The target is a bacterial four helix bundle protein.

Target sequence: MDDLRGRTKRLALNVIRFVGQLPGSMEGRIIGRQVLRSATSVGAHYRECRHSRSRAEFRSKLGLALQELEETLYWLELLKESKVSAGPGLEALMNECDELIAILIACIKTTKQSGKA

Starting minibinder sequence: DNEEVQNFLSLLIVPVDAPRVAEFGKKNIKKIASLYKQLYSAAKKYSKKKAIKKAAKKVKKFLKKKIGIDLPDDKANFIADIVVGAYLDSQ

This is the structural model for those sequences.
Amino acid sequence: MDDLRGRTKRLALNVIRFVGQLPGSMEGRIIGRQVLRSATSVGAHYRECRHSRSRAEFRSKLGLALQELEETLYWLELLKESKVSAGPGLEALMNECDELIAILIACIKTTKQSGKA
Amino acid sequence: DNEEVQNFLSLLIVPVDAPRVAEFGKKNIKKIASLYKQLYSAAKKYSKKKAIKKAAKKVKKFLKKKIGIDLPDDKANFIADIVVGAYLDSQ
């Protein structure tokens, strides 16, 4: 299992493959482009956060990655609920987005914790 | 306080094999809490730079002894910097 760099890269690669399987309809093409952009941006922002000069900058960069993850999940939800796409591949992508969102939220929270014991 | 320990566990999962760390944490949350407290103890005792160095060592030792994970120095320092820095800024 990879660290978060690897997981976010793998999410992007899986979305690239997934988008290539979408129908050629207007809905498939337009929403597919949106989810492709947002999903590929997650890892880019995450990689930037590791070069942050402060905890506040780290938190801000993680926030950007989180924003792209939430957007990615939203586009996937639209594809499912509009019935443009369905099946275990879509479900797996949505579940991974949910898990990564929870992890990034927890990481952001650790940057603000007071250390009460 | 339990929330802070759970958030810390999530930070630990990021640089390591998530299944083993997560599984250990669920069964051994008190040991995770003890490690978390040790990092704050270092932050209380030492200058920021020294506290990070000591905290990173504690993280590496813990993961090696308790879970069998050999954490690279850069990842240990990353975790330590987050935790020590958050503590010091809260003071």
């Amino acid at each position: 299992m990879d660290d978060l760099r690897g997981r976010t890269k793998r999410l992007a690669l899986n979305v690239i493959r997934f988008v290539g399987q979408l129908p050629g309809s207007m809905e498939g093409r337009i929403i597919g482009r949106q989810v492709l952009r947002s999903a590929t941006s997650v890892g880019a922002h995450y990689r930037e956060c590791r070069h942050s000069r402060s905890r506040a900058e780290f938190r801000s960069k993680l926030g950007l990655a989180l924003q792209e993850l939430e957007e990615t999940l939203y586009w996937l939800e639209l594809l499912k609920e509009s019935k443009v796409s369905a099946g275990p591949g879509l479900e797996a992508l949505m579940n991974e987005c949910d898990e990564l969102i929870a992890i990034l939220i927890a990481c952001i929270k650790t940057t603000k914790q007071s250390g009460k014991a | 306080d339990n929330e802070e320990v759970q958030n810390f566990l999530s930070l630990l999962i990021v640089p390591v094999d998530a299944p083993r760390v997560a599984e250990f944490g669920k069964k051994n949350i008190k040991k995770i809490a003890s490690l978390y407290k040790q990092l704050y103890s270092a932050a209380k005792k030492y200058s920021k730079k020294k506290a990070i160095k000591k905290a990173a060592k504690k993280v590496k030792k813990f993961l090696k002894k308790k879970i069998g994970i050999d954490l690279p120095d850069d990842k240990a320092n990353f975790i330590a910097d987050i935790v020590v820095g958050a503590y010091l800024d809260s003071q």

All structures and binding outcomes here come from computed models of the complex, and none is measured.

Is the I82Q mutant predicted to bind worse than the starting design? Yes, worse. Ile82, on the binder's fifth helix, rests against the target's Phe58, Thr110 and Thr111. With glutamine there, the complex cannot be modelled reliably. A polar amide is probably a poor match for an aromatic ring and threonine methyl groups, and the starting design remains the current lead.

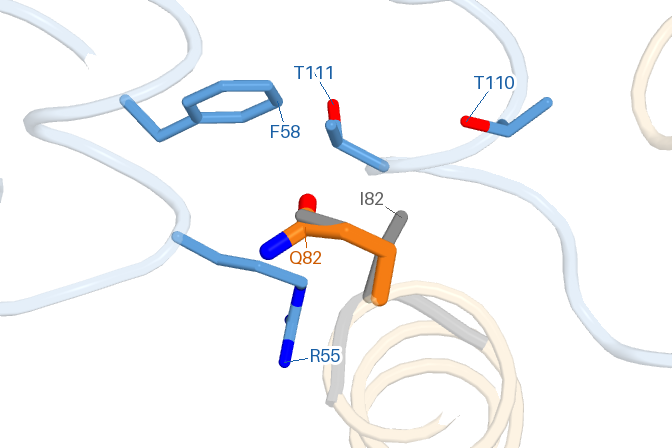
I82Q is overlaid on the lead's pose, with the old side chain gray, the new one orange, and target Arg55, Phe58, Thr110 and Thr111 blue. The close-ups each come from a single predicted structure, whose polar contacts are dashed; some don't hold up in repeat predictions, and the text doesn't count them.

What does Y40F do to the binder's recognition of the target? Predicted recognition suffers. Tyr40, on the binder's third helix, lies against target Gly115 and hydrogen bonds to its backbone. Phenylalanine keeps the ring but lacks the hydroxyl for that bond. The mutant's placement is uncertain, so the contacts cannot show whether the missing bond is the cause.

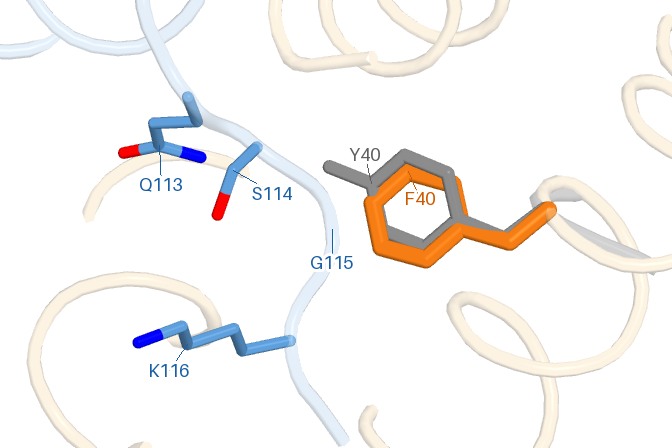
Y40F is overlaid on the lead's pose beside target Gln113, Ser114, Gly115 and Lys116.

Is I82K a favourable change for binding? No, it is predicted to be unfavourable, and no dependable arrangement of the two proteins emerges. Lysine would bring a positive charge to where the binder's isoleucine meets target Phe58, Thr110 and Thr111. Together with the glutamine result, this suggests that the patch prefers a nonpolar partner.

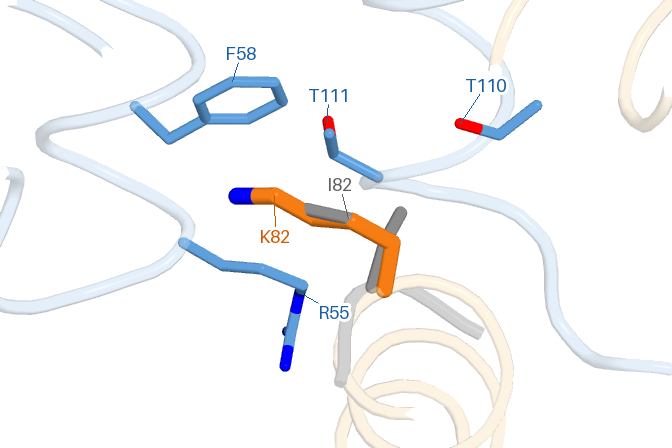
I82K is placed on the lead's pose near target Arg55, Phe58, Thr110 and Thr111.

Is the V14Y mutant predicted to improve on the current lead? No, it is a step backward. Val14, on the binder's first helix, touches target Leu4, and their backbones share a hydrogen bond. The much larger tyrosine may not fit where the chains come so close, although the mutant's model is too uncertain to show a clash.

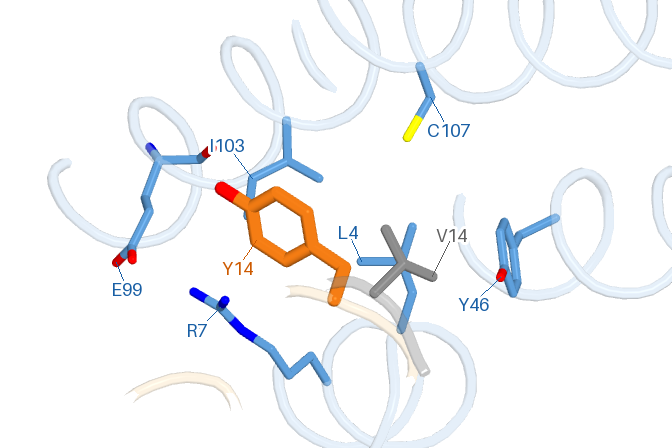
V14Y is superimposed on the lead's pose among target residues including Leu4, Tyr46, Ile103 and Cys107.

How do L11Y and D74S together change affinity for the target? They are expected to lower it. The binder's Leu11 sits against target Thr110, whereas its Asp74 only grazes target Arg50. The mutant has no well-defined docking position. Crowding by the tyrosine ring is plausible, but its effect cannot be separated from the loss of the aspartate's charge.

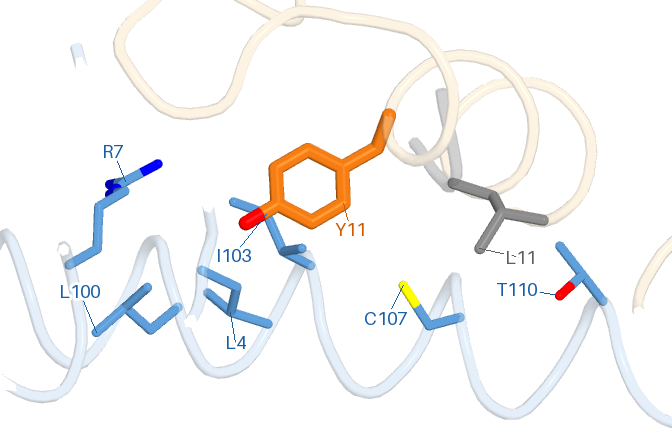
L11Y is overlaid on the lead's pose near target Leu4, Ile103, Cys107 and Thr110.

How does the Y87H mutant stack up against the current lead? The two are roughly level in predicted binding. Binder Tyr87 only brushes target Gln113 and Ser114. Histidine forms a hydrogen bond to the backbone of that serine, which binder Tyr40 now also touches. A bond to a loop may do little more than replace one to water, and the substitution is not kept.

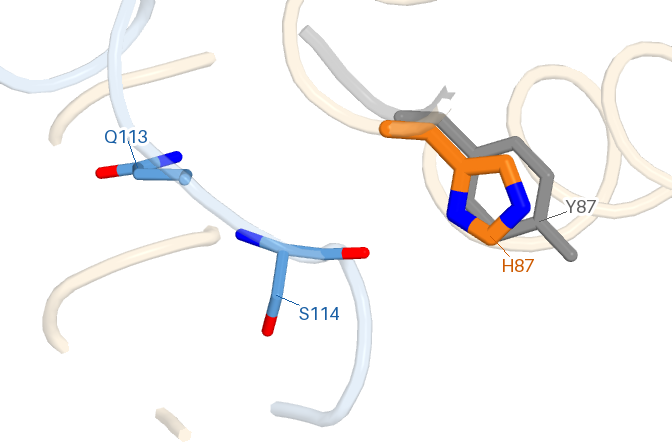
Y87H is shown with target Gln113 and Ser114.

Is the A86L mutant predicted to bind worse than the current lead? Yes, worse. Ala86, on the binder's fifth helix, sits against target Thr111 with only a methyl group for a side chain. The leucine mutant cannot be placed with confidence, perhaps because there is too little room for its branched side chain.

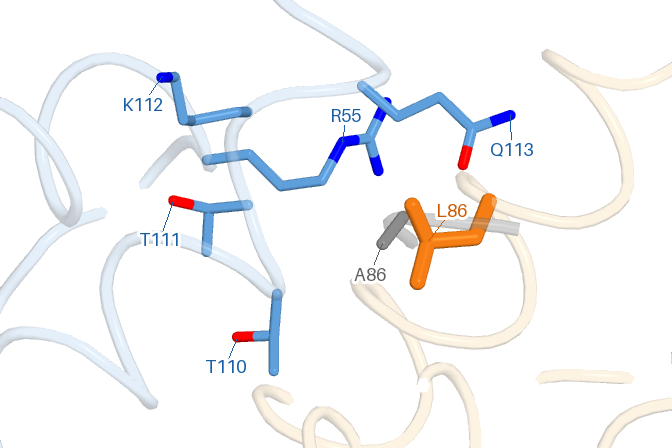
A86L appears beside target Arg55 and Thr110 through Gln113.

How do L11E and K75F together affect recognition of the target? Modelled recognition suffers, and the bound arrangement becomes uncertain. Glutamate puts a charge where binder Leu11 meets target Thr110, while phenylalanine cannot keep the salt bridge from binder Lys75 to target Asp3. Either substitution, or both, could be responsible.

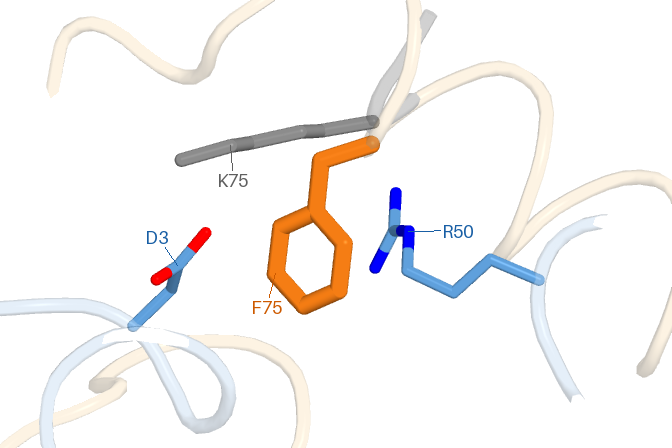
K75F is laid onto the lead's pose next to target Asp3 and Arg50.

Does E3L count as a favourable change for binding? No, the prediction is unfavourable. Glu3, early in the binder's first helix, forms a salt bridge with target Lys109. Leucine has no charge to offer the lysine, which may explain the result, though the mutant yields no trustworthy complex to inspect.

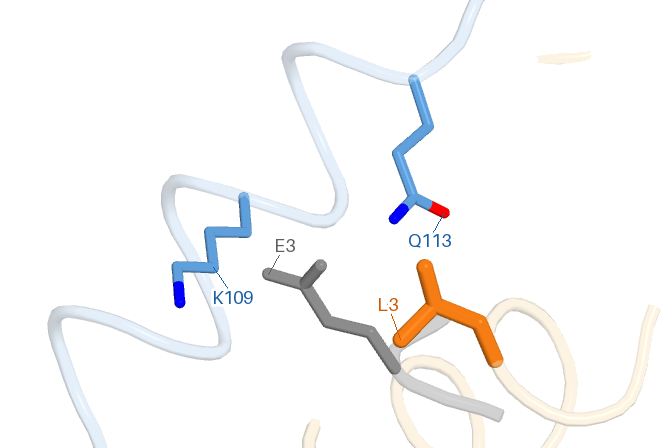
E3L is shown with target Lys109 and Gln113.

Is the mutant with N7Y and I82Q predicted to be an improvement? No, it is a step backward, with no settled binding position. Binder Asn7 fits against target Ala106, Lys109 and Gln113, and hydrogen bonds to that glutamine. Tyrosine could disturb this fit, but I82Q is already unfavourable alone, so the effect of N7Y remains unknown.

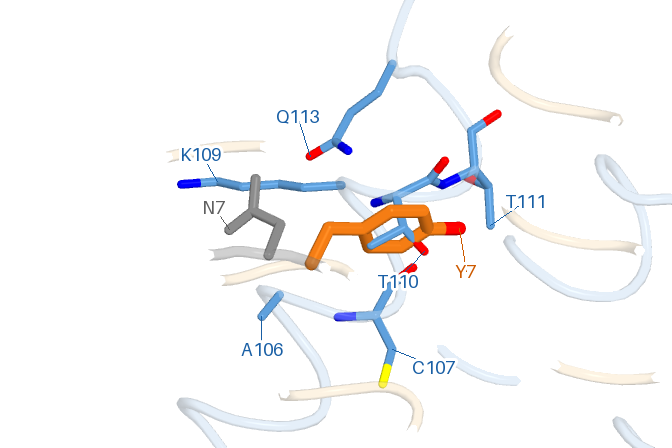
N7Y is overlaid on the lead's pose near target Ala106, Lys109, Thr110 and Gln113.

How does A86G change affinity? It probably lowers it, according to the prediction, which leaves the binder's placement unclear. Glycine removes the methyl group with which binder Ala86 meets target Thr111, and it also tends to loosen helices. Since leucine also fares worse, this position seems to need a side chain, but a small one.

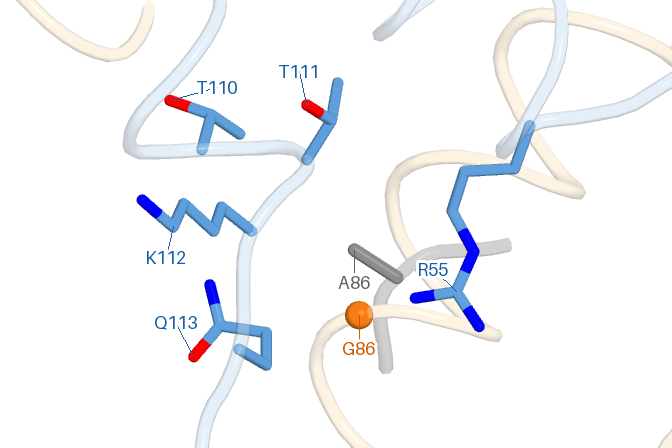
A86G is drawn with target Arg55 and Thr110 through Gln113.

How does the Y40I mutant compare with the current lead on binding? It is predicted to be ahead, and becomes the new lead. Isoleucine still touches target Gly115 but gives up the tyrosine's hydrogen bond. Elsewhere, binder Glu4 gains contact with target Lys116, and binder Pro19 loses contact with target Met1. The hydrogen bond therefore looks dispensable. Phenylalanine also lacks it and fares worse, so isoleucine's compact, branched shape may be what suits this target loop.

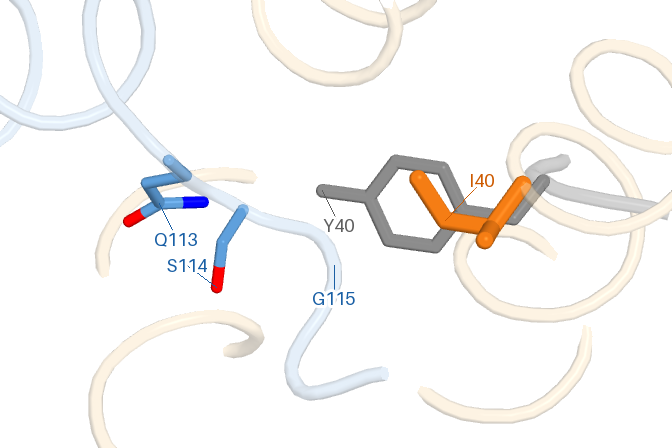
Y40I appears beside target Gln113, Ser114 and Gly115.

Is the mutant with I13Y and D17H predicted to bind worse than the current lead? Yes, far worse, and no reliable complex emerges. Binder Ile13 makes only glancing contact with target Leu4. Asp17, in a binder loop, lies against the target's Arg5 and like-charged Asp3, hydrogen bonds to its Tyr46 and forms a salt bridge with its Arg50. Losing the carboxylate behind those bonds seems the likelier cause, but the two substitutions are not separated.

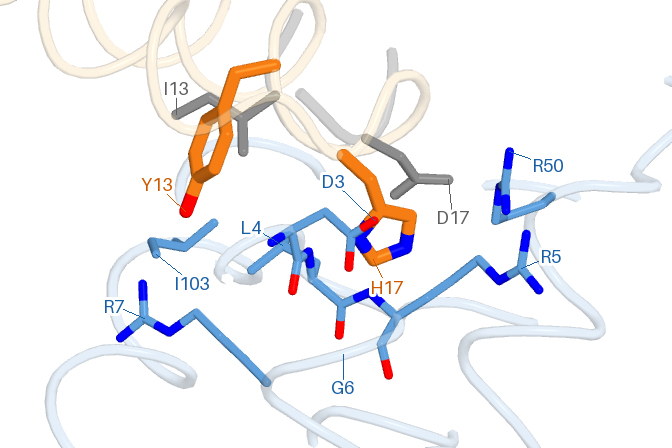
D17H and I13Y are overlaid on the lead's pose near target Asp3, Leu4, Arg5, Arg50 and Ile103.

What effect does F78L have on recognition of the target? Predicted recognition improves, and F78L joins Y40I in the lead. Phe78, on the binder's fifth helix, rests on target Phe58. Leucine keeps that contact and also reaches target Ser52 and Ser54. Binder Ser10 now meets target Cys107, and binder Asp17 touches target Leu4 and hydrogen bonds to its backbone, although binder Glu4 no longer packs against target Lys116. The smaller nonpolar side chain may let the surfaces settle closer together.

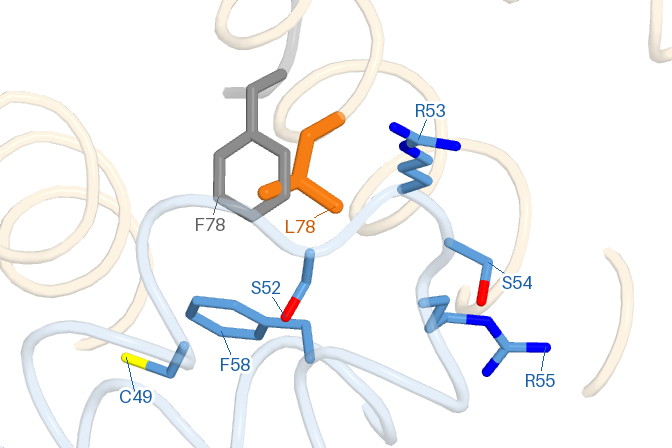
F78L is shown among target residues including Ser52, Ser54, Arg55 and Phe58.

Is S10D a favourable substitution for binding? No, it is predicted to be strongly unfavourable. Ser10, on the binder's first helix, lies against target Ala106 and Cys107, while aspartate keeps only the alanine contact. Binder Leu11 also loses touch with target Cys107, as does binder Asp17 with target Leu4. A larger, charged group probably fits poorly against this mostly nonpolar stretch of helix.

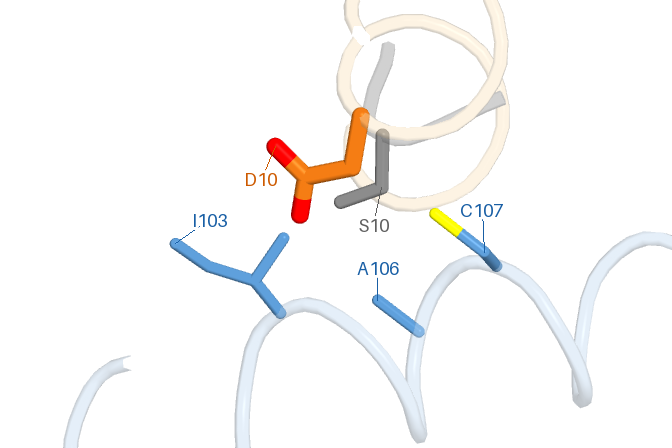
S10D is drawn with target Ile103, Ala106 and Cys107.

Is the E4D mutant predicted to improve on the current lead? No, it is a step backward. Binder Glu4 makes hydrogen bonds along the target loop from Gln113 to Lys116, whereas aspartate merely skims target Ser114 and Lys116. Binder Asn7 and Tyr36 also lose their hydrogen bonds to target Gln113, and Tyr36 leaves target Ala117. The charge is the same, so glutamate's extra reach appears to matter.

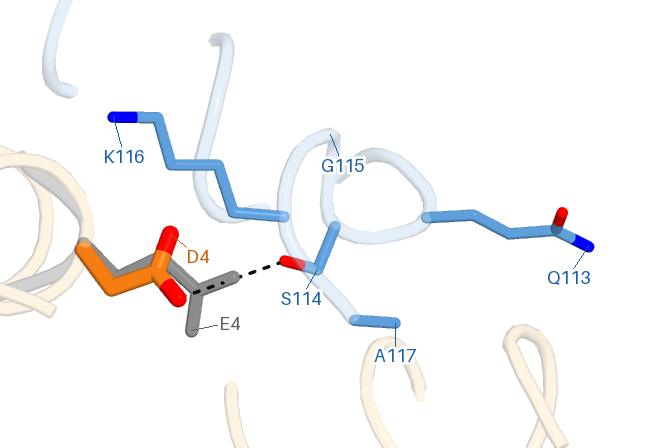
E4D appears beside target Gln113 through Ala117.

How do D17G and A86G together change affinity? They are expected to lower it sharply, and the binder's position becomes uncertain. In the current lead, binder Asp17 forms a salt bridge with target Arg5 and hydrogen bonds to target Tyr46 and the backbone of Leu4 and Arg5. Binder Ala86 touches target Thr111 and Lys112. Glycine removes both side chains. A86G alone already sets back an earlier lead, so the loss cannot be assigned wholly to D17G.

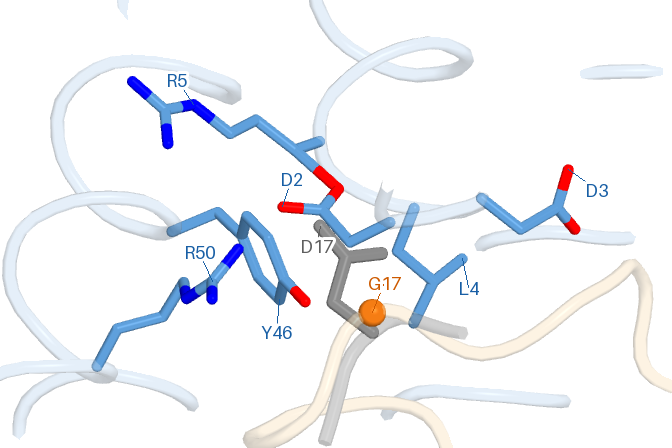
D17G is shown with target Asp2 through Arg5, Tyr46 and Arg50.

Where does the mutant with A18D and A86S stand against the current lead? It is ahead in predicted binding, and both substitutions are carried forward. Binder position 18, in a loop, makes no consistent target contact as either residue. Binder Ser86 keeps alanine's contacts with target Thr111 and Lys112, and adds hydrogen bonds to target Arg55 and the backbone of Thr110 and Thr111. A small side chain with a hydroxyl plausibly suits this tight spot, though a contribution from A18D cannot be excluded.

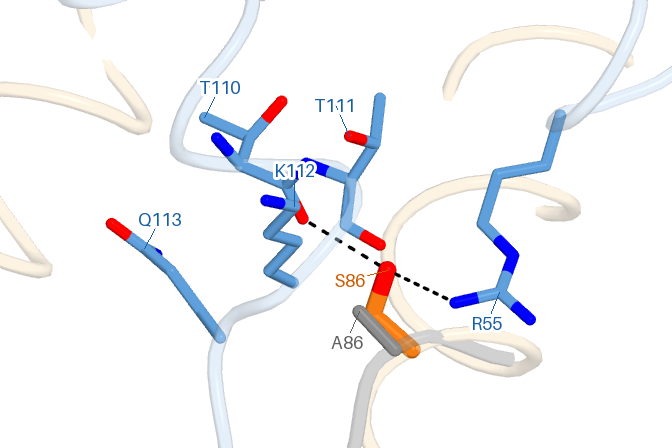
A86S is drawn with target Arg55 and Thr110 through Gln113.

Is the P15V mutant predicted to bind worse than the current lead? No, better, and the substitution is kept. Position 15, on the binder's first helix, retains its backbone hydrogen bond to target Arg50, and valine adds contact with target Phe58. Binder Ile13 now rests on target Leu4, the backbone of binder Gly85 hydrogen bonds to target Arg55, and binder Ser86 bonds to the backbone of target Lys112. Extra nonpolar cover for the aromatic ring may help, as may release from proline's rigid geometry.

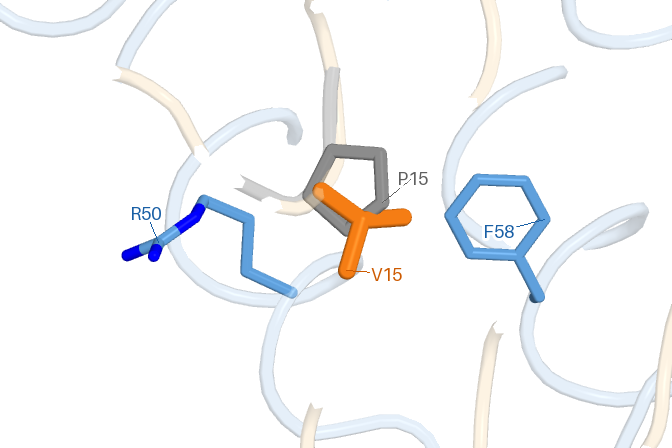
P15V appears with target Arg50 and Phe58.

The best design overall carries P15V, A18D, Y40I, F78L and A86S. It is predicted to bind far better than the starting design, and its interface is modelled with confidence.

Final minibinder sequence: DNEEVQNFLSLLIVVVDDPRVAEFGKKNIKKIASLYKQLISAAKKYSKKKAIKKAAKKVKKFLKKKIGIDLPDDKANLIADIVVGSYLDSQ

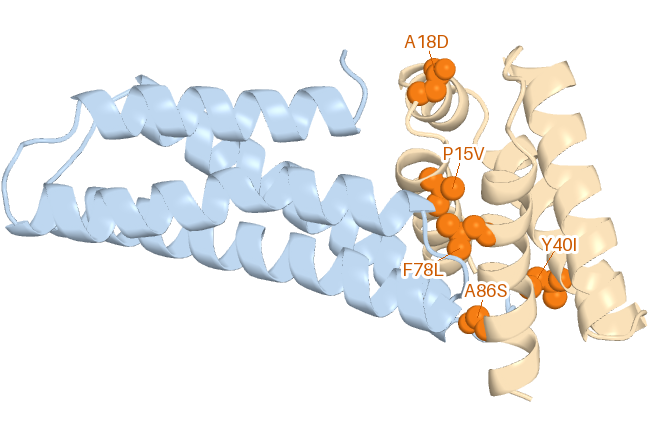
The whole final complex is shown with the target pale blue, the binder pale orange, and the side chains that differ from the start as orange spheres.

Against this target, the predictions favour medium-sized nonpolar side chains around its Phe58, supplied by the binder's Leu11, Val14, Val15, Leu78 and Ile82. They favour small residues at binder positions 10 and 86, both serine in the best design, and isoleucine over either aromatic residue tried at position 40. Around this core, binder Glu3 pairs with target Lys109, Glu4 reaches the target's terminal loop, and Asp17 engages target Arg5 and Tyr46. Binder Asn7 and Tyr36 bond to target Gln113, and binder Asp89 to target Arg55, though none of these is tested alone.

The predictions argue against a polar or charged residue at binder position 82, aspartate at 10, tyrosine at 14, and either bulk or glycine at 86. They also discourage shortening Glu4 or removing the acid at position 3 and, judging from paired substitutions only, at position 17.